# Fitting a helical minibinder to a TIGR04222 membrane protein

The chemical problem at this site was how to cover greasy side chains that sit right beside charged ones. A helix on the target displays leucine, isoleucine and phenylalanine among acids and an arginine, with loops alongside. Burying the nonpolar patches is generally favorable, but polar groups covered along with them need partners to replace the water they lose.

The target was a TIGR04222 domain-containing membrane protein from Streptomyces, possibly just one domain of it: MDSDATNRLAPHEIAFLRGGRRAAATVAVLALQARGAIGPGRGGTMRTTGPAHGAGTDLPALPQLTKTVHAALYRPAGMRQLLDREPVALALIDLRFELTVAGLLRVFPPGRTRAGRRTLRDLRDRHPLPATGRGLSFDDRLLAVALYGDRALTRLVPRFAREAGLLGRGGTTERELPQSWGGGSGGFSCGSV

The starting binder had 63 residues: SLEEEMEKRKDDPKKLIDFIEEYIEKNKPSFEEARNILKEGYRYSKSFDIRMLEIMVELKKKA

Folding the sequences together gives this model.
Amino acid sequence: MDSDATNRLAPHEIAFLRGGRRAAATVAVLALQARGAIGPGRGGTMRTTGPAHGAGTDLPALPQLTKTVHAALYRPAGMRQLLDREPVALALIDLRFELTVAGLLRVFPPGRTRAGRRTLRDLRDRHPLPATGRGLSFDDRLLAVALYGDRALTRLVPRFAREAGLLGRGGTTERELPQSWGGGSGGFSCGSV
Amino acid sequence: SLEEEMEKRKDDPKKLIDFIEEYIEKNKPSFEEARNILKEGYRYSKSFDIRMLEIMVELKKKA
């Protein structure tokens, strides 16, 4: 039994496993948007609109990535700029490390292990992409975005995804390249690659 | 002192990461302490994130 119930993957972790840094940050942004903590800015940007926590102490703690993303949006940013902000970059390295130690990602070349591909497949089998957003809880929408990316964004959260620039330029879908999980800036660190 | 040693090497990412790795091997900090040391090093040079992962994976194997 692999690190099962005590190490269940949260939506942002599933997103990282599926598509890396941008995918995880997208899920974090959506979680914040649902809480009224962020909203769209000008020209495909995001900005803070409220606190990250609800009133009181009985709400679940936000994941570290999600808290970090909220703090980083004190100045409006698009996704590319957000991913480059130091606190966010560090939180994403932590997430990458956790998934690597769990055996779901490779250090090099960056990407999913066989176990990571199996985990993602099993999750998708249990959670098919909904045909519509009608009747879905926000948690179910978030999980769908984590598992399916742009398809779920387009189907389930189209207005916010467009206004916040989550779908990329001209509707181009981000490909799953080794750089998506990290691996240095543009592959400079490895001459043979 | 640790911060001072990192600051001295901020312009040479290879020397910075080598120092951090040697520091960790010598002082044998807890896994969480080592993780924080690596993250502080990353603040000085963002060009060694793969090496950070290699070091952290090796530390986890030893734990």

Every structure and outcome here came from a computer prediction of the interface, not from an experiment. Each variant was built on and compared with the best design so far, the parent. Mutations are always in the binder, and residues numbered above 63 belong to the target.

At the start, binder helix 3 laid F31 on target F97 and Y42 across A89, L90 and I93. Its R35 and K39 formed salt bridges with target D94, as did R43 with E86. Helix 4 set D49 and M52 against target I93, and L53 and M56 against F97.

## I50->K and M56->W

The bottom line on this pair was poorer predicted binding. In helix 4, I50 had only grazed target R96, V107 and F108, whereas lysine rested on F108. Tryptophan kept methionine's contact with F97. A positive charge near R96 or an oversized ring could have been responsible. The parent stayed.

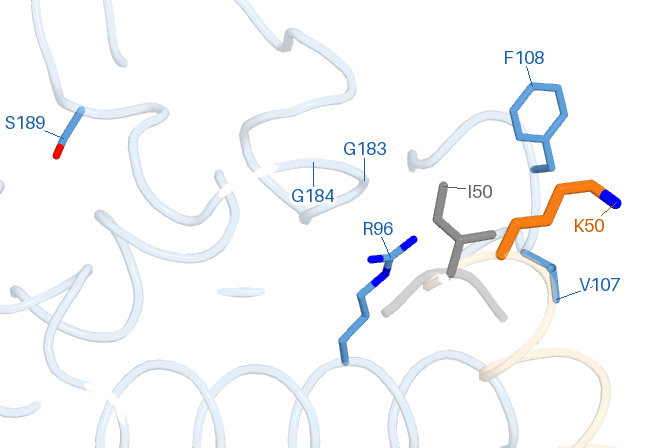
I50->K near target R96, V107 and F108, with the old side chain gray, the new one orange and target residues blue. Dashes in these pictures mark polar contacts in a single prediction; the discussion ignores those that don't recur across predictions.

## F31->A, Y42->I, K46->R and E54->D

Against the parent, this variant lost heavily on predicted affinity and was dropped. It could not be placed reliably on the target. Removing the rings that had covered target F97 and the A89/L90/I93 patch seems a likelier cause than the conservative swaps at loop residue 46, beside E86, and peripheral residue 54.

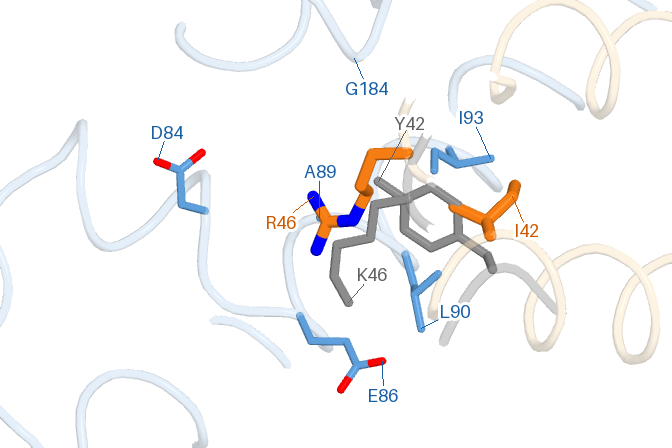
K46->R and Y42->I with target D84, E86, A89, L90 and I93.

## F31->Y and R43->L

Predicted binding remained comparable after these mutations, so neither was kept. Y31 lost the F97 contact and merely brushed target V101. L43 still lay against E86 and L90, without arginine's salt bridge. Elsewhere, I50 gained F108, while Y42 lost L90 and K46 lost E86. The salt bridge from position 43 looked dispensable, though gains may have offset losses.

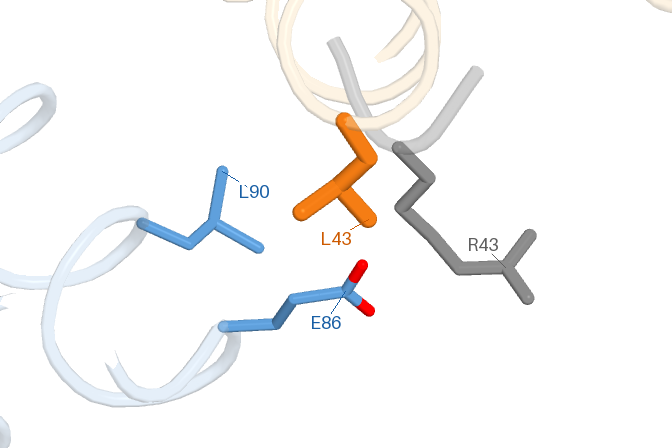
R43->L beside target E86 and L90.

## K39->E, Y42->F, R43->E and D49->Q

With these mutations, the binder was predicted to bind far less tightly, and the parent stood. No dependable complex emerged. K39 and R43 had paired with target D94 and E86, so reversing both charges plausibly caused repulsion. Any effect of losing Y42's hydroxyl or D49's charge, both near I93, was obscured.

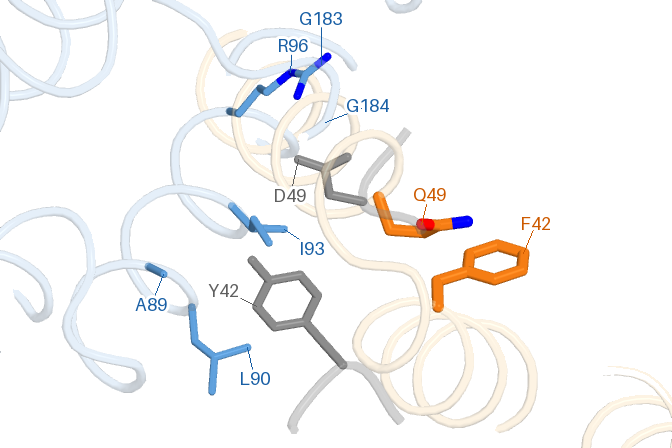
Y42->F and D49->Q near target A89, L90 and I93, with the variant laid onto the parent's pose.

## R35->H

With histidine here, the binder's grip was expected to hold about steady. R35, in helix 3, had bridged to target D94 and E98. Histidine hydrogen-bonded to D94 instead, and K39 no longer pressed against that aspartate. A polar partner for D94 apparently sufficed without arginine's reach. The mutation was not kept.

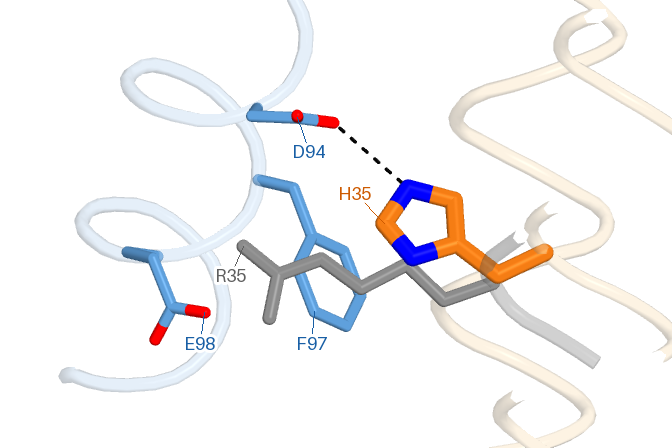
R35->H with target D94, F97 and E98.

## R43->K and M56->P

For predicted binding, this pair was very harmful and was discarded. The binder's placement became uncertain. Lysine preserved the charge that had faced target E86, so I suspect the proline. It lacks the backbone NH that a helix needs, and it replaced a helix 4 side chain resting on F97.

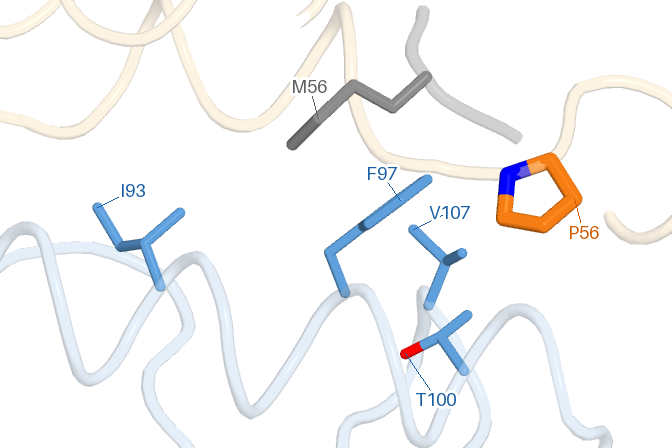
M56->P near target I93, F97 and T100, with the variant superposed on the parent's pose.

## R35->L and K39->M

The result was much poorer predicted binding, leaving the parent in place. Both original residues had formed salt bridges with target D94, and neither replacement could offer it a side-chain hydrogen bond. Stranding that carboxylate against nonpolar groups could explain why no convincing arrangement was found.

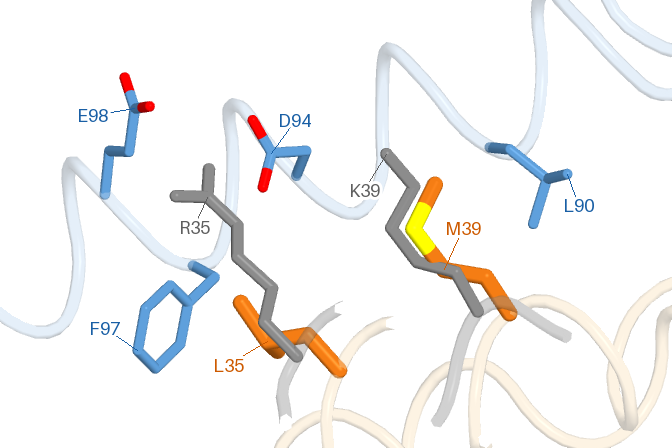
K39->M and R35->L around target L90, D94 and E98.

## R35->Q, Y42->L, V57->A and K60->R

This variant fell far behind the parent in modelled affinity and was set aside. It lost the charge facing target D94 from position 35 and the ring over A89, L90 and I93. It also trimmed V57, on the fringe of F97, and enlarged the side chain touching V101. Without a trustworthy complex, I could not apportion the damage.

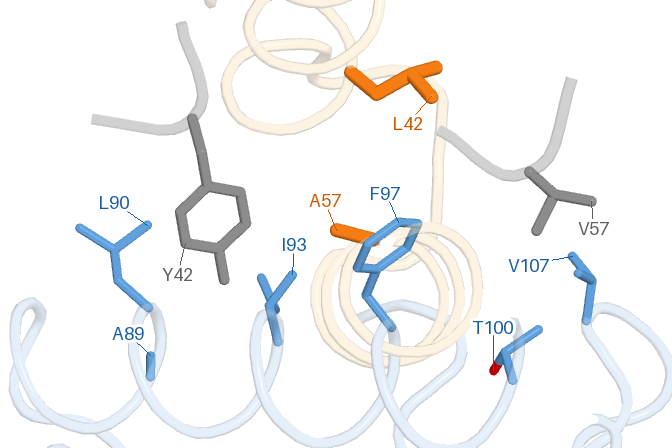
Y42->L and V57->A near target L90, I93 and F97, with the variant overlaid on the parent's pose.

## R35->F and L53->G

Computed binding deteriorated sharply, and the pair was rejected. The model settled on no clear binding mode. Phenylalanine removed a polar partner for target D94 and E98. Glycine deleted the side chain lying against R96 and F97 and may have destabilized helix 4. Either could have been enough.

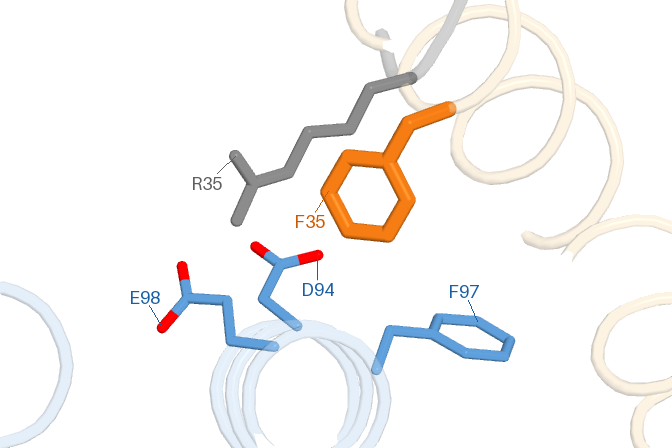
R35->F facing target D94, F97 and E98.

## K39->L and Y42->L

With these leucines, the binder appeared to bind less tightly in the model, so the parent stayed. L39 touched target D94 but could not form a salt bridge. L42 retained I93 while losing A89 and L90, and K46 slipped off E86. Leucine seemed too small to replace tyrosine's broad face, though the lost charge may also have mattered.

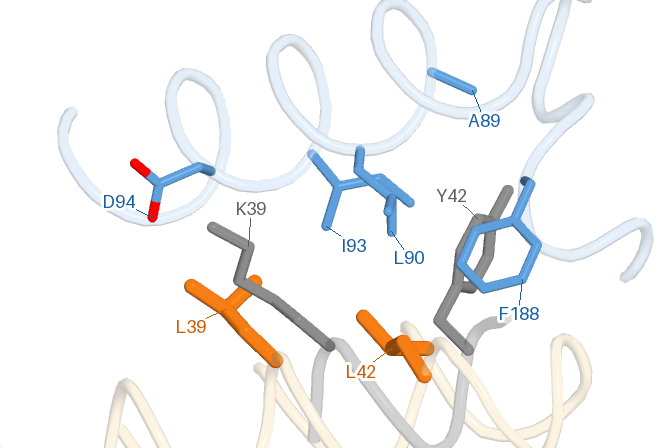
Y42->L and K39->L against target A89, L90, I93 and D94.

## I50->Q

With glutamine present, the binder's hold was predicted to tighten greatly, and this variant became the parent. Where isoleucine had made only glancing contact, the amide hydrogen-bonded to target R96 and the backbone of V107. Glutamine both donates and accepts hydrogen bonds, which probably suited this junction of helix and loop. Binder V57 also settled onto F97 and V107, and K60 moved from V101 to F97. These gains apparently outweighed losing R35's bridge to E98 and K39's packing against D94.

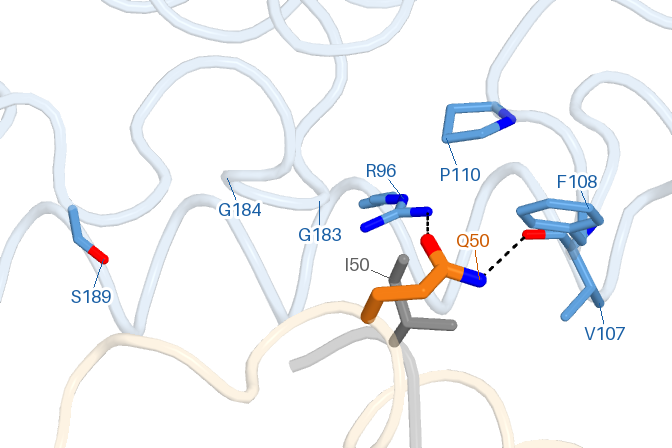
I50->Q among target R96, V107, F108 and P110.

## K39->H and L53->I

Together these were beneficial for predicted binding and were carried forward. H39 kept lysine's contact with target L90 and replaced its D94 salt bridge with a hydrogen bond, while R35 regained a bridge to D94. I53 kept R96 and F97 but traded V107 for I93, and E54 also left V107. Histidine's compact, polar ring may suit a spot between a leucine and an acid, but neither mutation was tested alone.

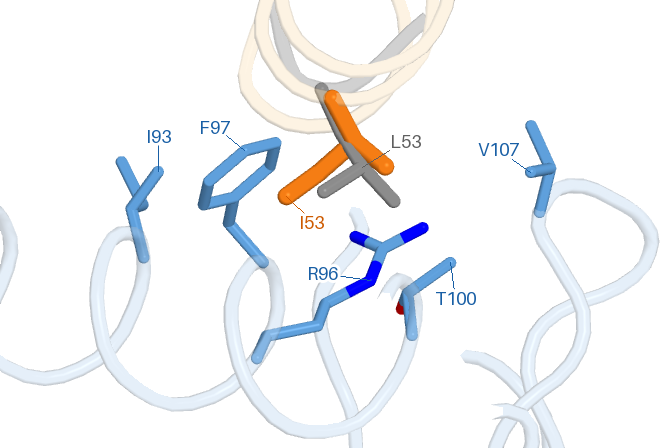
L53->I with target I93, R96, F97 and V107.

## E7->K, R43->Y, S47->G and I53->L

The net effect was improved predicted binding, making this the new parent. Y43 gave up the salt bridge to target E86 but spread across E86, P87 and L90. Restored L53 swapped I93 back for V107. Nearby, Y42 gained E86, M52 gained L90, and K46 formed a salt bridge with D84. Neither position 7 in helix 1 nor 47 in the loop touched the target steadily, although glycine may have helped the loop adjust. No single mutation could be credited.

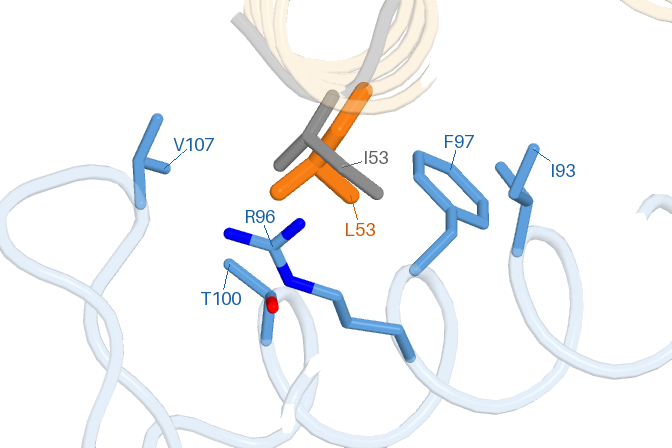
I53->L beside target R96, F97 and V107.

## R35->Y, Y42->F, K46->A and L53->Q

Against the parent, this variant lost badly on computed affinity and was abandoned. It had no credible docked position. Alanine removed K46's salt bridges to target D84 and E86 and its hydrogen bond to the D84 backbone. R35's bridge to D94 and Y42's hydroxyl went too, and a polar amide replaced the leucine against F97 and V107. The losses may well have compounded.

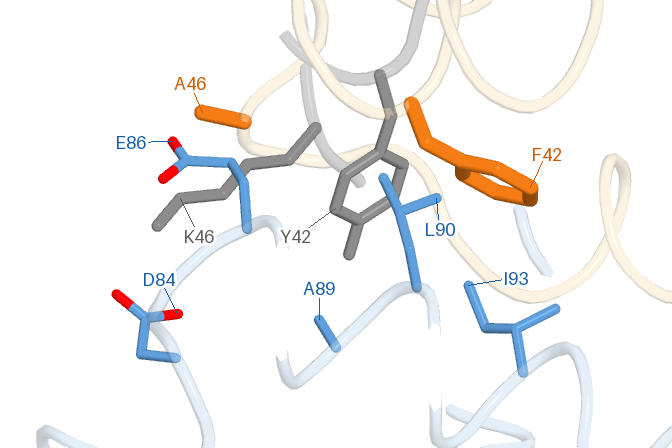
Y42->F and K46->A near target D84, E86 and L90, with the variant placed on the parent's pose.

## V57->K

Predicted binding deteriorated, so valine stayed. Lysine kept valine's contacts with target F97 and V107 and added T100. The extra contact did not pay off, probably because it brought a charge into a largely nonpolar patch with no acid to pair with.

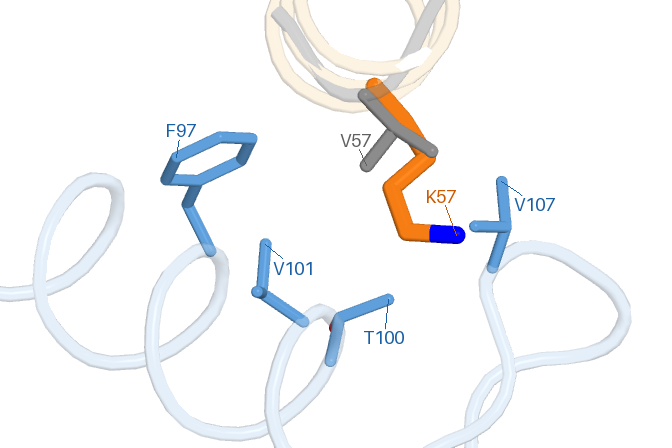
V57->K with target F97, T100, V101 and V107.

## H39->I and M52->F

With this pair, the binder was modelled as binding far less tightly, and the parent stood. I39 touched target L90, I93, D94 and F97 but lost the hydrogen bond to D94. F52 left methionine's place on L90 and I93 and only skimmed F97. The whole binder shifted: F31 lost F97, Y42 moved from E86 and A89 to R96 and F97, and R35 reached the D94 backbone. These less adaptable side chains may not have fitted the original arrangement.

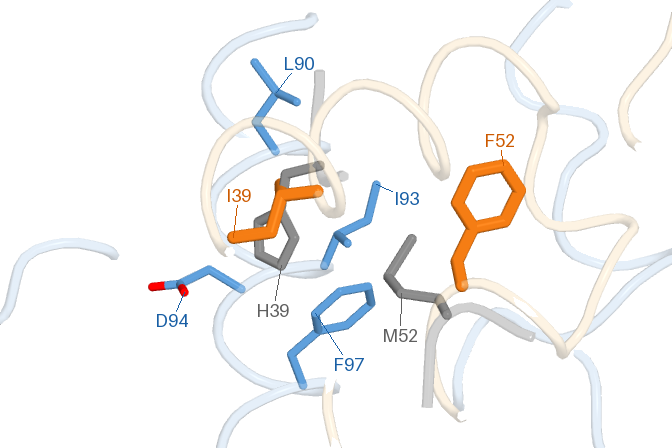
H39->I and M52->F near target L90, I93, D94 and F97, with the old binder laid onto the new pose.

## E54->D

With aspartate here, the binder's hold was expected to stay much the same. Both acids only brushed target V107, so shortening this helix 4 side chain presumably disturbed little. The parent kept E54.

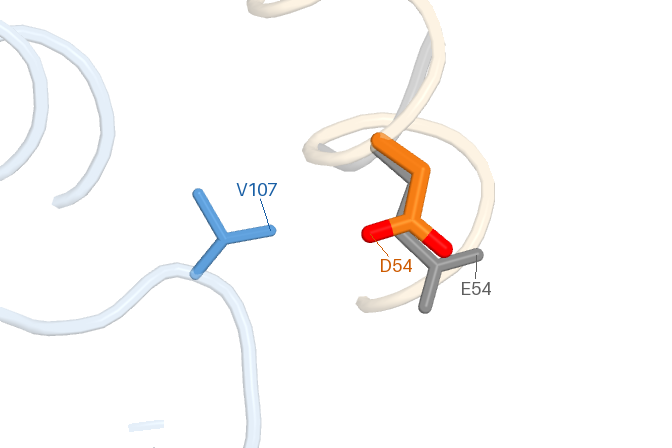
E54->D beside target V107.

## D49->E

For predicted binding, this mutation was inconsequential and was not kept. Glutamate lay against target I93 as aspartate had, although Y42 lost its own I93 contact. This position seemed to tolerate either length of acid.

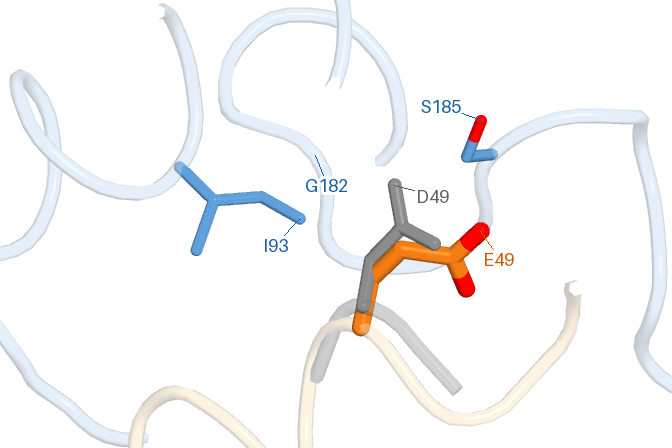
D49->E near target I93, G182 and S185.

## The overall best design

The best design came from the E7->K, R43->Y, S47->G and I53->L variant: SLEEEMKKRKDDPKKLIDFIEEYIEKNKPSFEEARNILHEGYYYSKGFDQRMLEIMVELKKKA

Relative to the start, it carried E7->K, K39->H, R43->Y, S47->G and I50->Q, with position 53 back to leucine. Its predicted binding was far better and its interface was modelled confidently. Binder Q50 also lay against target G183 and G186, and K14 against F188.

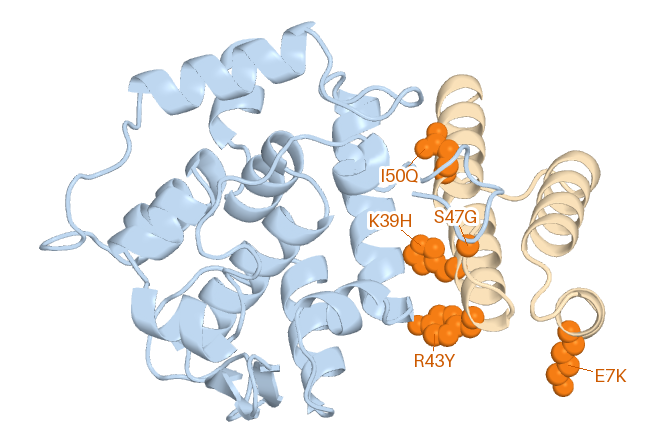
The final complex, with the target pale blue, the binder pale orange and side chains that differ from the start as orange spheres.

## What this target wants

The predictions favored nonpolar cover along the target helix, with polar partners at its edges. That meant binder Y42 and Y43 over the E86 to I93 stretch, flexible M52 on L90 and I93, and F31, L53, M56 and V57 around F97. Every variant that replaced Y42 fared worse, though always with other mutations present.

The clearest single gain was glutamine at 50, hydrogen-bonding to target R96 and the V107 backbone. The predictions also favored hydrogen-bond donors facing D94, with arginine or histidine at 35 and histidine or lysine at 39, plus K46 beside D84 and E86. Positions 49 and 54 accepted either acid.

The predictions disfavored lysine at 57. On the weaker evidence of combined mutations, they also argued against acids facing D94 and E86, nonpolar residues at 35 or 39, a bulky ring at 52, and proline or glycine within helix 4.